# Reshaping a nanobody's contacts with a RidA family protein

The target is a RidA family protein, possibly a single domain of it.

Target sequence: MMERYDVGPRMSEMTVHNKVAYLSGQIPEDTSQDITGQTRQVLAEIDKLLALVASDRQHVLRAEVFLADIADFDGMNKAWDEWVVEGATPARATFEAKLAHAEWKVEIVITAAVP

Starting nanobody sequence: QVQLQESGGGLVQAGGSLRLSCAASGTTVGSYSNGWYRQAPGKEREFVAAIFRGGGTYYADSVKGRFTISRDNAKNTVYLQMNSLKPEDTAVYYCAVKQLDAGYGVRYFYWGQGTQVTVSS

The predicted pose of the binder on its target:
């Protein structure tokens, strides 16, 4: 059975199928913050969405991190390293990409297991 | 165009209550997730509460049990009921909606202007 959360006219915030959650790309709320602050916000938004389906950061399978500027890699990792759970880190890839809005320093796409 | 207008802030003594309102236009509050955030002087804006389209709610640990987010779809308004207020709750409170940006059609946060809440000891 497929479930959809926060269904909009063009996209859903999250879909779930066969106990796997697929999140839309998560973006910062307050873009006045530096890369570390924006990454913390994005990760907190991911926590909120995973909680809707009784999942959490320990169940993240795949993470794709898109940086507006690859020089921000270390600042992103500062927030990331605070957030991940030792022994339960996801399969992660990090890329540089021109994001849809110039003020976004980071966007993260998450796939997670639903326990 | 999305416009959000907060109201209901003010000065209140510790232990008191306030109800914030966020009137929306250019969006339908029931169609997207809505949230409240706050920013104290010299600090970063922090999350307070969210209500998802399906009615699920999520709260920051510092406000759980004291604050309640709700919405009235007929009035296109989101509310934050704040009970048992503490001096630490003093901040400018902002409402936000995460919806499609008209330009690229991706999700984007739209913000109100903020309303000041001051809790005196």

Every structure and every effect described here is computed, not measured: each verdict on binding rests on an interface score from a structure prediction model. Residues are numbered sequentially along each chain, not by an antibody scheme.

## CDR3 and CDR2 on the starting nanobody

The first variant carries Arg107 to Ile, in CDR3. The edit presumably makes the binder inferior to the parent, which here is the starting nanobody and stays in place. In the parent, the Arg107 side chain hydrogen-bonds to the backbone of the target's Asp6 and Met11, packs against Met11 and Glu13, and forms a salt bridge with Glu13. Ile can offer neither the charge nor the hydrogen bonds, which probably explains the loss. The model finds no placement for Ile107 that it trusts.

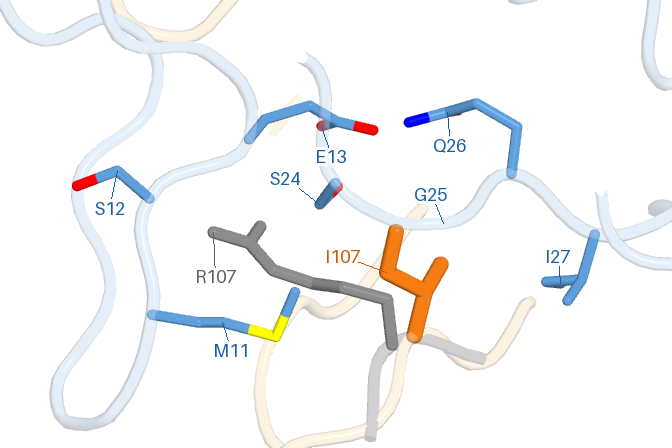
Arg107 to Ile near Met11 and Glu13 of the target, with the old side chain in gray, the new one in orange and the target's residues in blue. Each close-up shows one of several predicted models, with close polar atoms joined by dashes; some don't hold up in repeat predictions, and the text doesn't count them.

Next comes Phe109 to Tyr, also in CDR3. Were the binder to take on this edit, the expected result would be no real change in binding, so the parent is kept. Phe109 lies against the target's Ile27, Pro28 and Glu29. Tyr109 keeps all three contacts and adds a hydrogen bond to Glu45. The shared aromatic ring likely accounts for the similar result; the contacts do not show why the extra bond brings no gain.

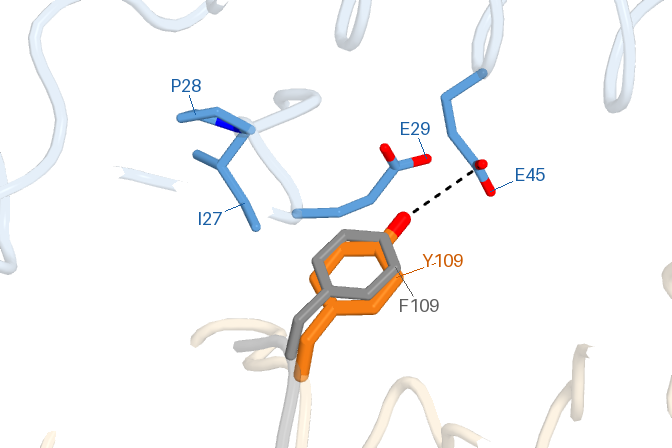
Phe109 to Tyr beside Ile27, Pro28, Glu29 and Glu45 of the target.

The following variant moves to CDR2, with Tyr58 to Glu. Computed for this edit: weaker binding to the target, and the parent remains. Tyr58 rests on Lys48 and Ala51, on a helix of the target. Glu carries a charge opposite to that of Lys48, but it lacks the broad ring that covers both residues, and this is the likelier reason for the drop. The model gives no reliable position for Glu58.

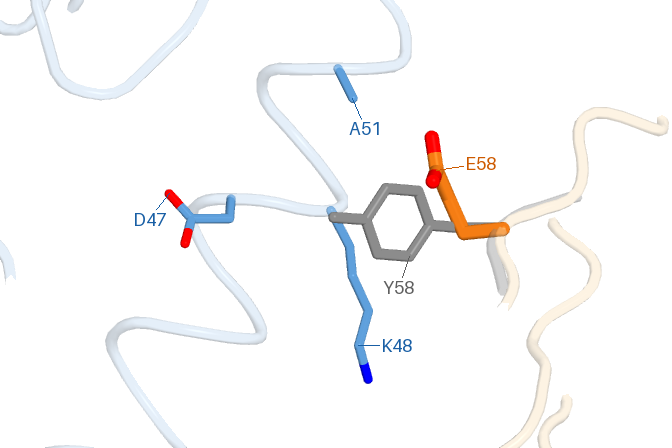
Tyr58 to Glu near Asp47, Lys48 and Ala51 of the target.

Back in CDR3, the edit is Gly105 to Asp. In this variant, the interaction with the target is predicted to be preserved at about the parent's level, and the parent carries on unedited. Gly105 makes only slight contact with the target's Arg10 and Met11. Asp105 packs against Arg10 and forms a salt bridge with it, as opposite charges can. Why this new contact adds nothing to the predicted binding is not evident from the structure.

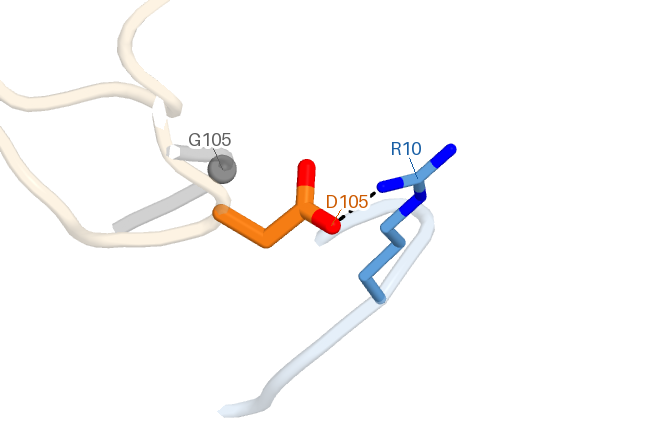
Gly105 to Asp beside Arg10 of the target.

The same glycine is then exchanged for a large aromatic residue, Gly105 to Tyr. Should the binder carry this edit, its affinity for the target is expected to hold steady, and again the parent is unchanged. The slight contact with Arg10 and Met11 gives way to an equally slight one with His101. Tyr105 seems to gain too little contact for its size to matter.

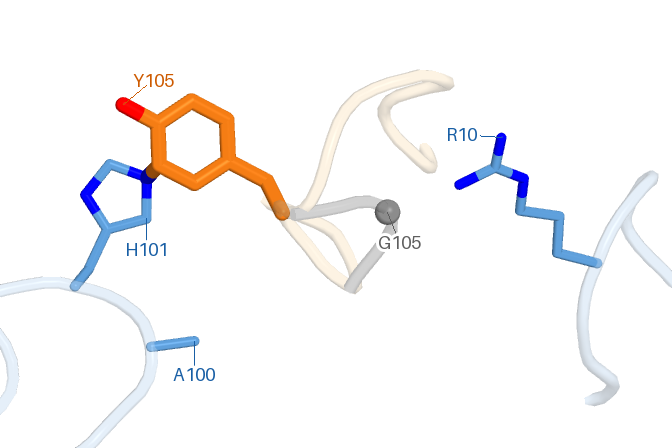
Gly105 to Tyr near Arg10, Ala100 and His101 of the target.

## The aromatic side chains of CDR3 and CDR2

Phe109 returns, this time as Phe109 to Arg. The predicted effect of the edit on binding is detrimental, and the parent stays. The edit removes the ring that sits against Ile27, Pro28 and Glu29, and the model offers no dependable pose for Arg109. Losing the aromatic surface is a plausible cause, even with the acidic Glu29 and Glu45 close by.

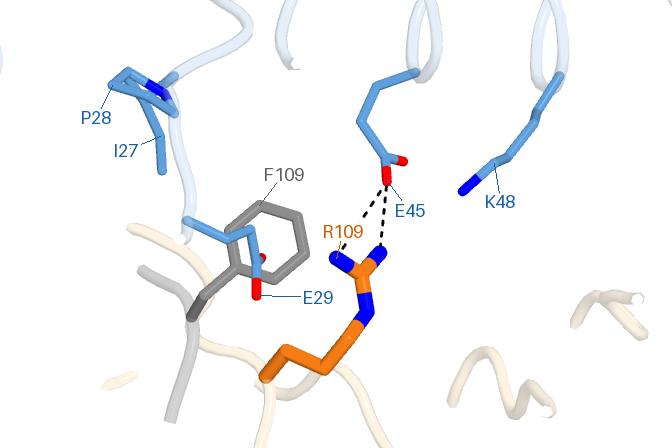
Phe109 to Arg among Ile27, Pro28, Glu29, Glu45 and Lys48 of the target.

At CDR2, the next edit is Tyr58 to Met. It presumably makes the binder inferior to the parent, which is retained. Met is hydrophobic and reasonably long, so it might seem able to replace Tyr58 on Lys48 and Ala51. It has no aromatic ring, however, and that may be what the position misses. No confident placement emerges for Met58.

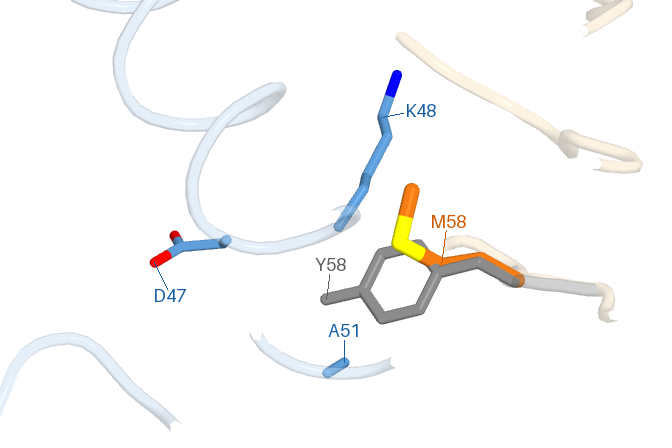
Tyr58 to Met near Asp47, Lys48 and Ala51 of the target, with the variant laid onto the earlier design's pose.

Another CDR2 aromatic follows, with Phe52 to Lys. Were the binder to take on this edit, the predicted result would be a loss of binding, so the parent is not replaced. Phe52 packs against the target's Lys48, Leu49 and Leu52. A lysine here gives up a hydrophobic ring beside two leucines and brings a positive charge towards Lys48, a poor match on both counts. The modelled position of Lys52 is not reliable.

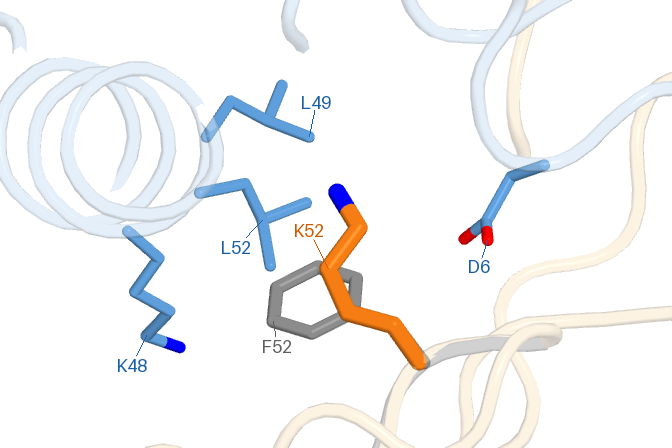
Phe52 to Lys near Asp6, Lys48, Leu49 and Leu52 of the target, with the variant laid onto the earlier design's pose.

Then comes Tyr58 to Asp. Computed for this edit: weaker binding to the target, with the parent kept. Asp is shorter than Glu and likewise has no ring to lay over Lys48 and Ala51. A negative charge near Lys48 apparently does not make up for that lost surface. The model cannot place Asp58 with confidence.

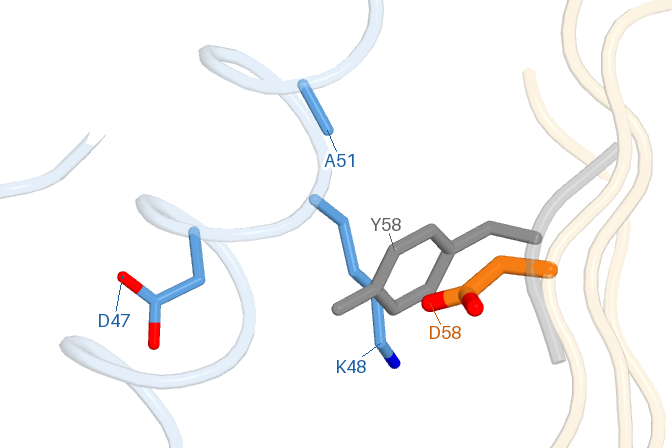
Tyr58 to Asp near Asp47, Lys48 and Ala51 of the target.

Phe109 to Lys is the next variant. Its interaction with the target is predicted to be weakened, and the parent goes forward as before. Like Arg, Lys brings a positive charge within reach of acidic residues but loses the ring that covers Ile27, Pro28 and Glu29. That loss again looks like the simplest explanation, although there is no trustworthy pose for Lys109 to confirm it.

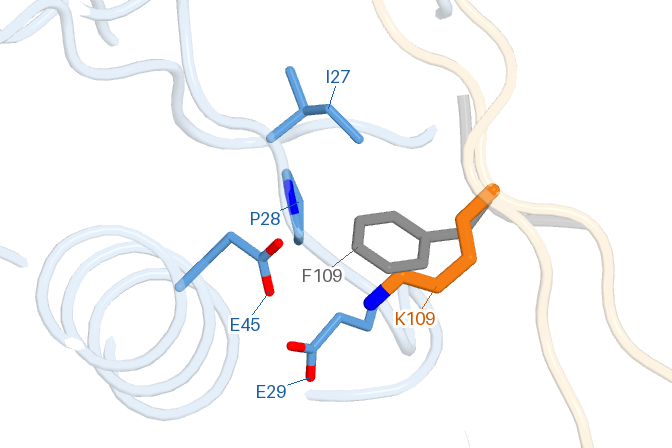
Phe109 to Lys beside Ile27, Pro28, Glu29 and Glu45 of the target, with the variant laid onto the earlier design's pose.

## CDR1 beside Asp6, and CDR3 beside Arg10

The first CDR1 edit is Ser33 to Asp. Should the binder carry it, its affinity for the target is expected to fall, and the parent holds its place. Ser33 makes only faint contact with the target's Asp6, and the model gives no confident pose for Asp33. So little contact is at stake that the structure does not explain the result.

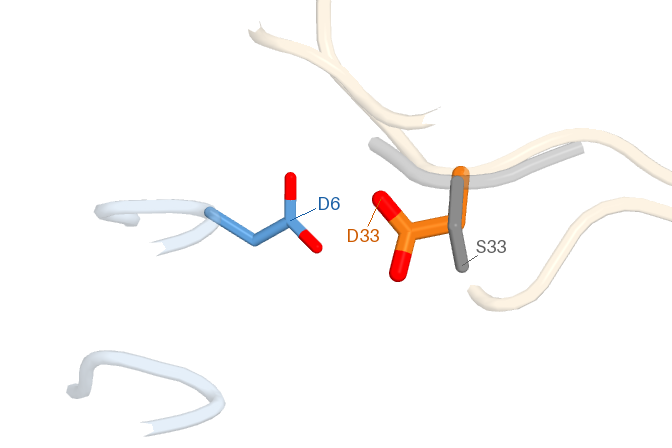
Ser33 to Asp beside Asp6 of the target.

In CDR3, Phe109 to Thr tests a small, polar side chain. The predicted effect of this edit on binding is detrimental, and the parent is still the starting nanobody. Thr109 is too small to cover Ile27, Pro28 and Glu29 as Phe109 does, which probably costs the binder contact area. Its own position is left uncertain by the model.

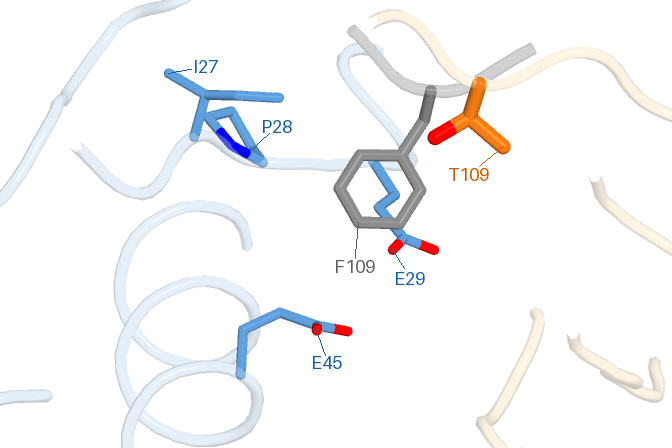
Phe109 to Thr near Ile27, Pro28, Glu29 and Glu45 of the target.

The next variant carries Leu100 to Glu, also in CDR3. The edit presumably makes the binder far superior to the parent, and the variant becomes the new parent. Leu100 packs against the target's Pro9, Arg10 and Met11, whereas Glu100 packs only against Pro9. Elsewhere, the backbone of Tyr104 gains a hydrogen bond to Arg10. A negative charge in the neighborhood of Arg10 may help, but the model shows no salt bridge between them, and the contacts alone do not account for so large a gain.

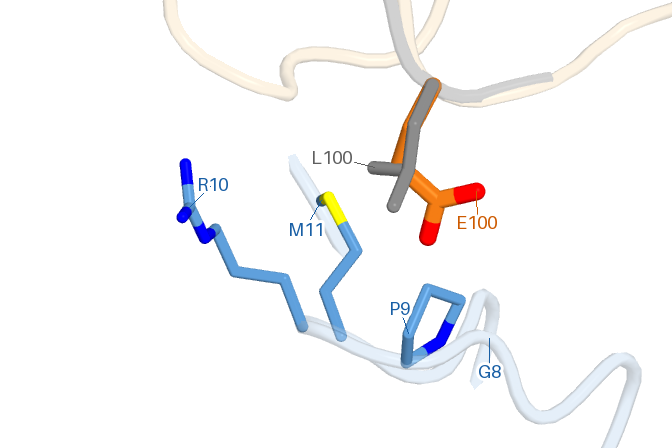
Leu100 to Glu near Gly8, Pro9, Arg10 and Met11 of the target.

## CDR2 and CDR3 around Glu100

On this new parent, the edit is Gly56 to Ile, in CDR2. Were the binder to take it on, the expected result would be essentially no change in binding, and the Glu100 parent stays. Gly56 only grazes the target's Leu52, while Ile56 packs against it, hydrophobic on hydrophobic. The Glu100 side chain also gains hydrogen bonds to the backbone of Arg10 and Met11. Against this, Tyr37 loses its hydrogen bond to Glu29, Phe52 its packing on Lys48, and Arg107 its packing on Glu13. Gains and losses may roughly cancel.

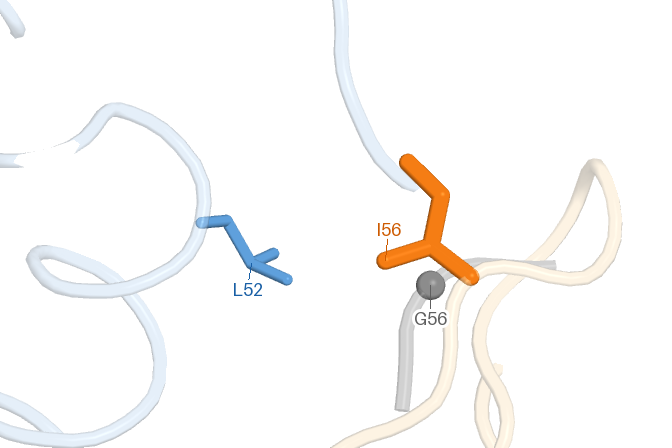
Gly56 to Ile beside Leu52 of the target.

Phe109 to Arg is now repeated alongside Glu100. Computed for this edit: much weaker binding to the target, so the parent is unaltered. The contacts of Phe109 with Ile27, Pro28 and Glu29 are the same as in the starting nanobody, and the model again fails to settle Arg109. The lost ring remains the likely reason.

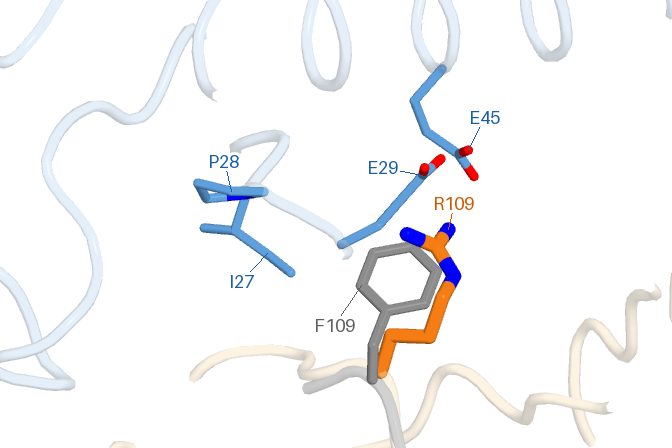
Phe109 to Arg, on the parent with Glu100, near Ile27, Pro28, Glu29 and Glu45 of the target, with the variant laid onto the earlier design's pose.

Tyr58 to His follows. In this variant, the interaction with the target is predicted to be weakened, and the parent continues. This time the new side chain can be placed: His58 still packs against Lys48 but no longer against Ala51. His is aromatic but smaller than Tyr, so reduced coverage of the helix is a reasonable explanation.

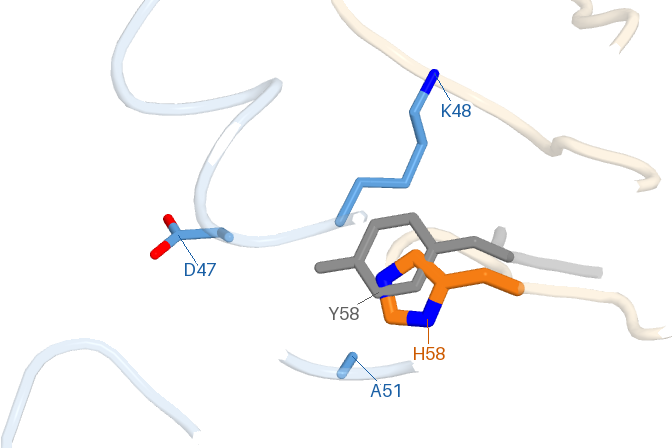
Tyr58 to His near Asp47, Lys48 and Ala51 of the target.

## CDR2, CDR3 and CDR1 from Asp6 to Glu45

The CDR2 edit Arg53 to Ser comes next. Should the binder carry it, its affinity for the target is expected to rise, and the variant becomes the parent, now with Glu100 and Ser53. Arg53 packs against Asp6, bonds to it through its backbone, and reaches the backbone of Val7 with its side chain. Ser53 keeps the packing and the backbone bond, and its side chain hydrogen-bonds to both the side chain and the backbone of Asp6. A small polar residue may simply suit this close contact better. Around it, Glu100 gains packing on Met11, while Ser33 loses a hydrogen bond to Asp6 and Arg107 its packing on Glu13.

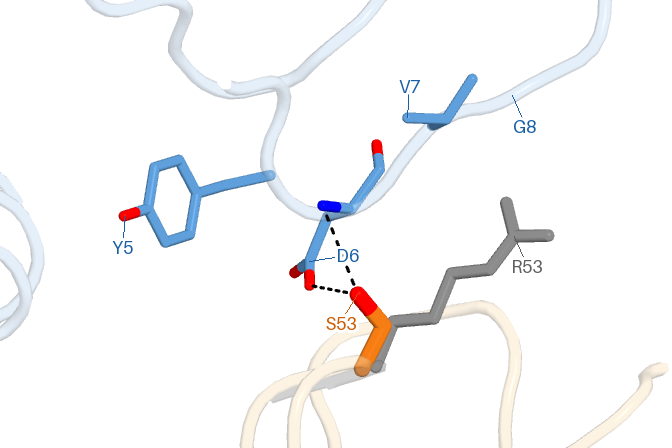
Arg53 to Ser near Tyr5, Asp6, Val7 and Gly8 of the target.

Phe109 to Arg is tried on this parent too. The predicted effect of the edit on binding is detrimental, and the parent with Glu100 and Ser53 is kept. Here Arg109 has a clear position: it packs against Glu29 and forms salt bridges with Glu29 and Glu45, but its charge lies close to that of Lys48. Arg107 also gains packing on Asp6 and Glu13. Even so, the contacts with Ile27 and Pro28 are gone, and the new charge pairs seemingly do not repay them.

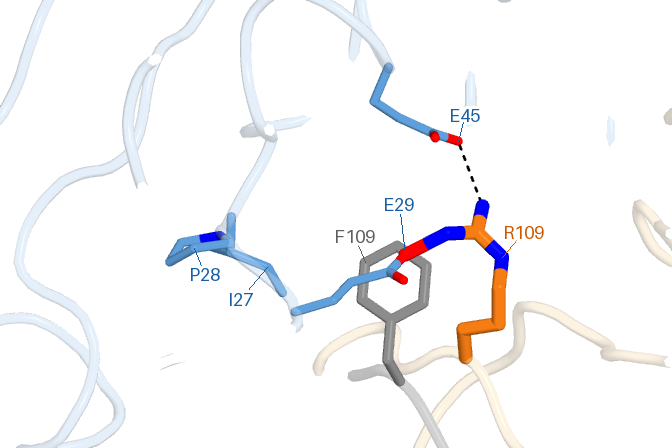
Phe109 to Arg, on the parent with Glu100 and Ser53, near Ile27, Pro28, Glu29 and Glu45 of the target.

In CDR1, the edit is Ser33 to Glu. It presumably makes the binder superior to the parent, and it is carried forward. The backbone of residue 33 bonds to Asp6 before and after the edit. The Glu33 side chain sits near Glu45, a like charge that should not help by itself. Arg107 regains its packing on Glu13, and Glu44 now lies near the like-charged Asp30. These contacts leave the improvement largely unexplained.

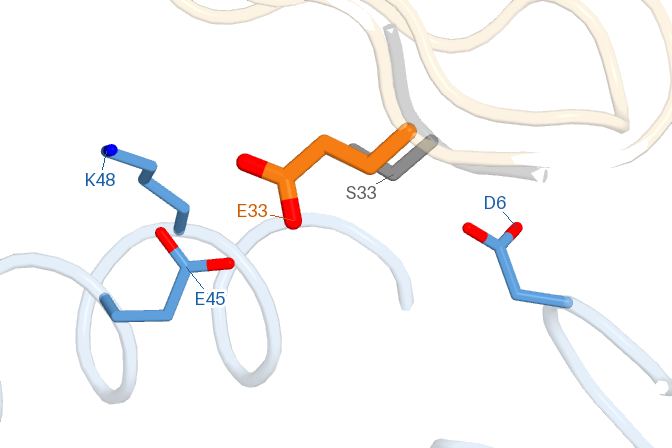
Ser33 to Glu near Asp6, Glu45 and Lys48 of the target.

The best design overall is this last variant, which combines Leu100 to Glu, Arg53 to Ser and Ser33 to Glu. It is predicted to bind far better than the starting nanobody.

Final nanobody sequence: QVQLQESGGGLVQAGGSLRLSCAASGTTVGSYENGWYRQAPGKEREFVAAIFSGGGTYYADSVKGRFTISRDNAKNTVYLQMNSLKPEDTAVYYCAVKQEDAGYGVRYFYWGQGTQVTVSS

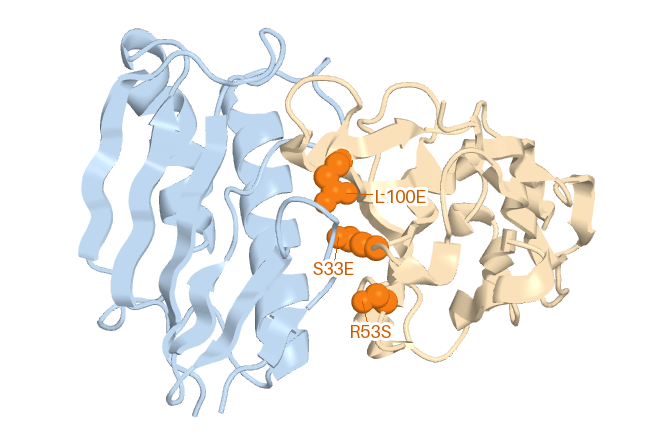
The whole final complex, with the target in pale blue, the binder in pale orange, and the side chains that differ from the start shown as orange spheres.

## What this target wants from a binder

The predictions favor aromatic side chains over the target's helix and the neighboring loop. Position 109 needs a ring against Ile27, Pro28 and Glu29: Phe and Tyr perform alike, while Thr, Lys and Arg all lose, Arg on three different parents. Position 58 favors Tyr across Lys48 and Ala51; Glu, Asp, Met and even the smaller ring of His fall short. At position 52, Phe suits Lys48 and the nearby leucines, and the one replacement tried, Lys, is worse.

Around the loop from Asp6 to Met11, polar and charged groups matter more. Arg107 appears valuable for its links to Asp6, Met11 and Glu13, though only Ile has been tried in its place. Ser53 is favored beside Asp6, and Glu100 near Arg10, the latter for reasons only partly visible in the contacts. Position 33 calls for caution: Asp loses on the starting nanobody, while Glu gains once Glu100 and Ser53 are present. Both the side chain and the parent differ, so neither can be singled out as the cause.

Positions 105 and 56 tolerate the edits tried without a predicted benefit, a reminder that an added contact is not always a gain. Above all, the predictions advise against trading a well-packed ring for a charge, even when an opposite charge on the target lies within reach.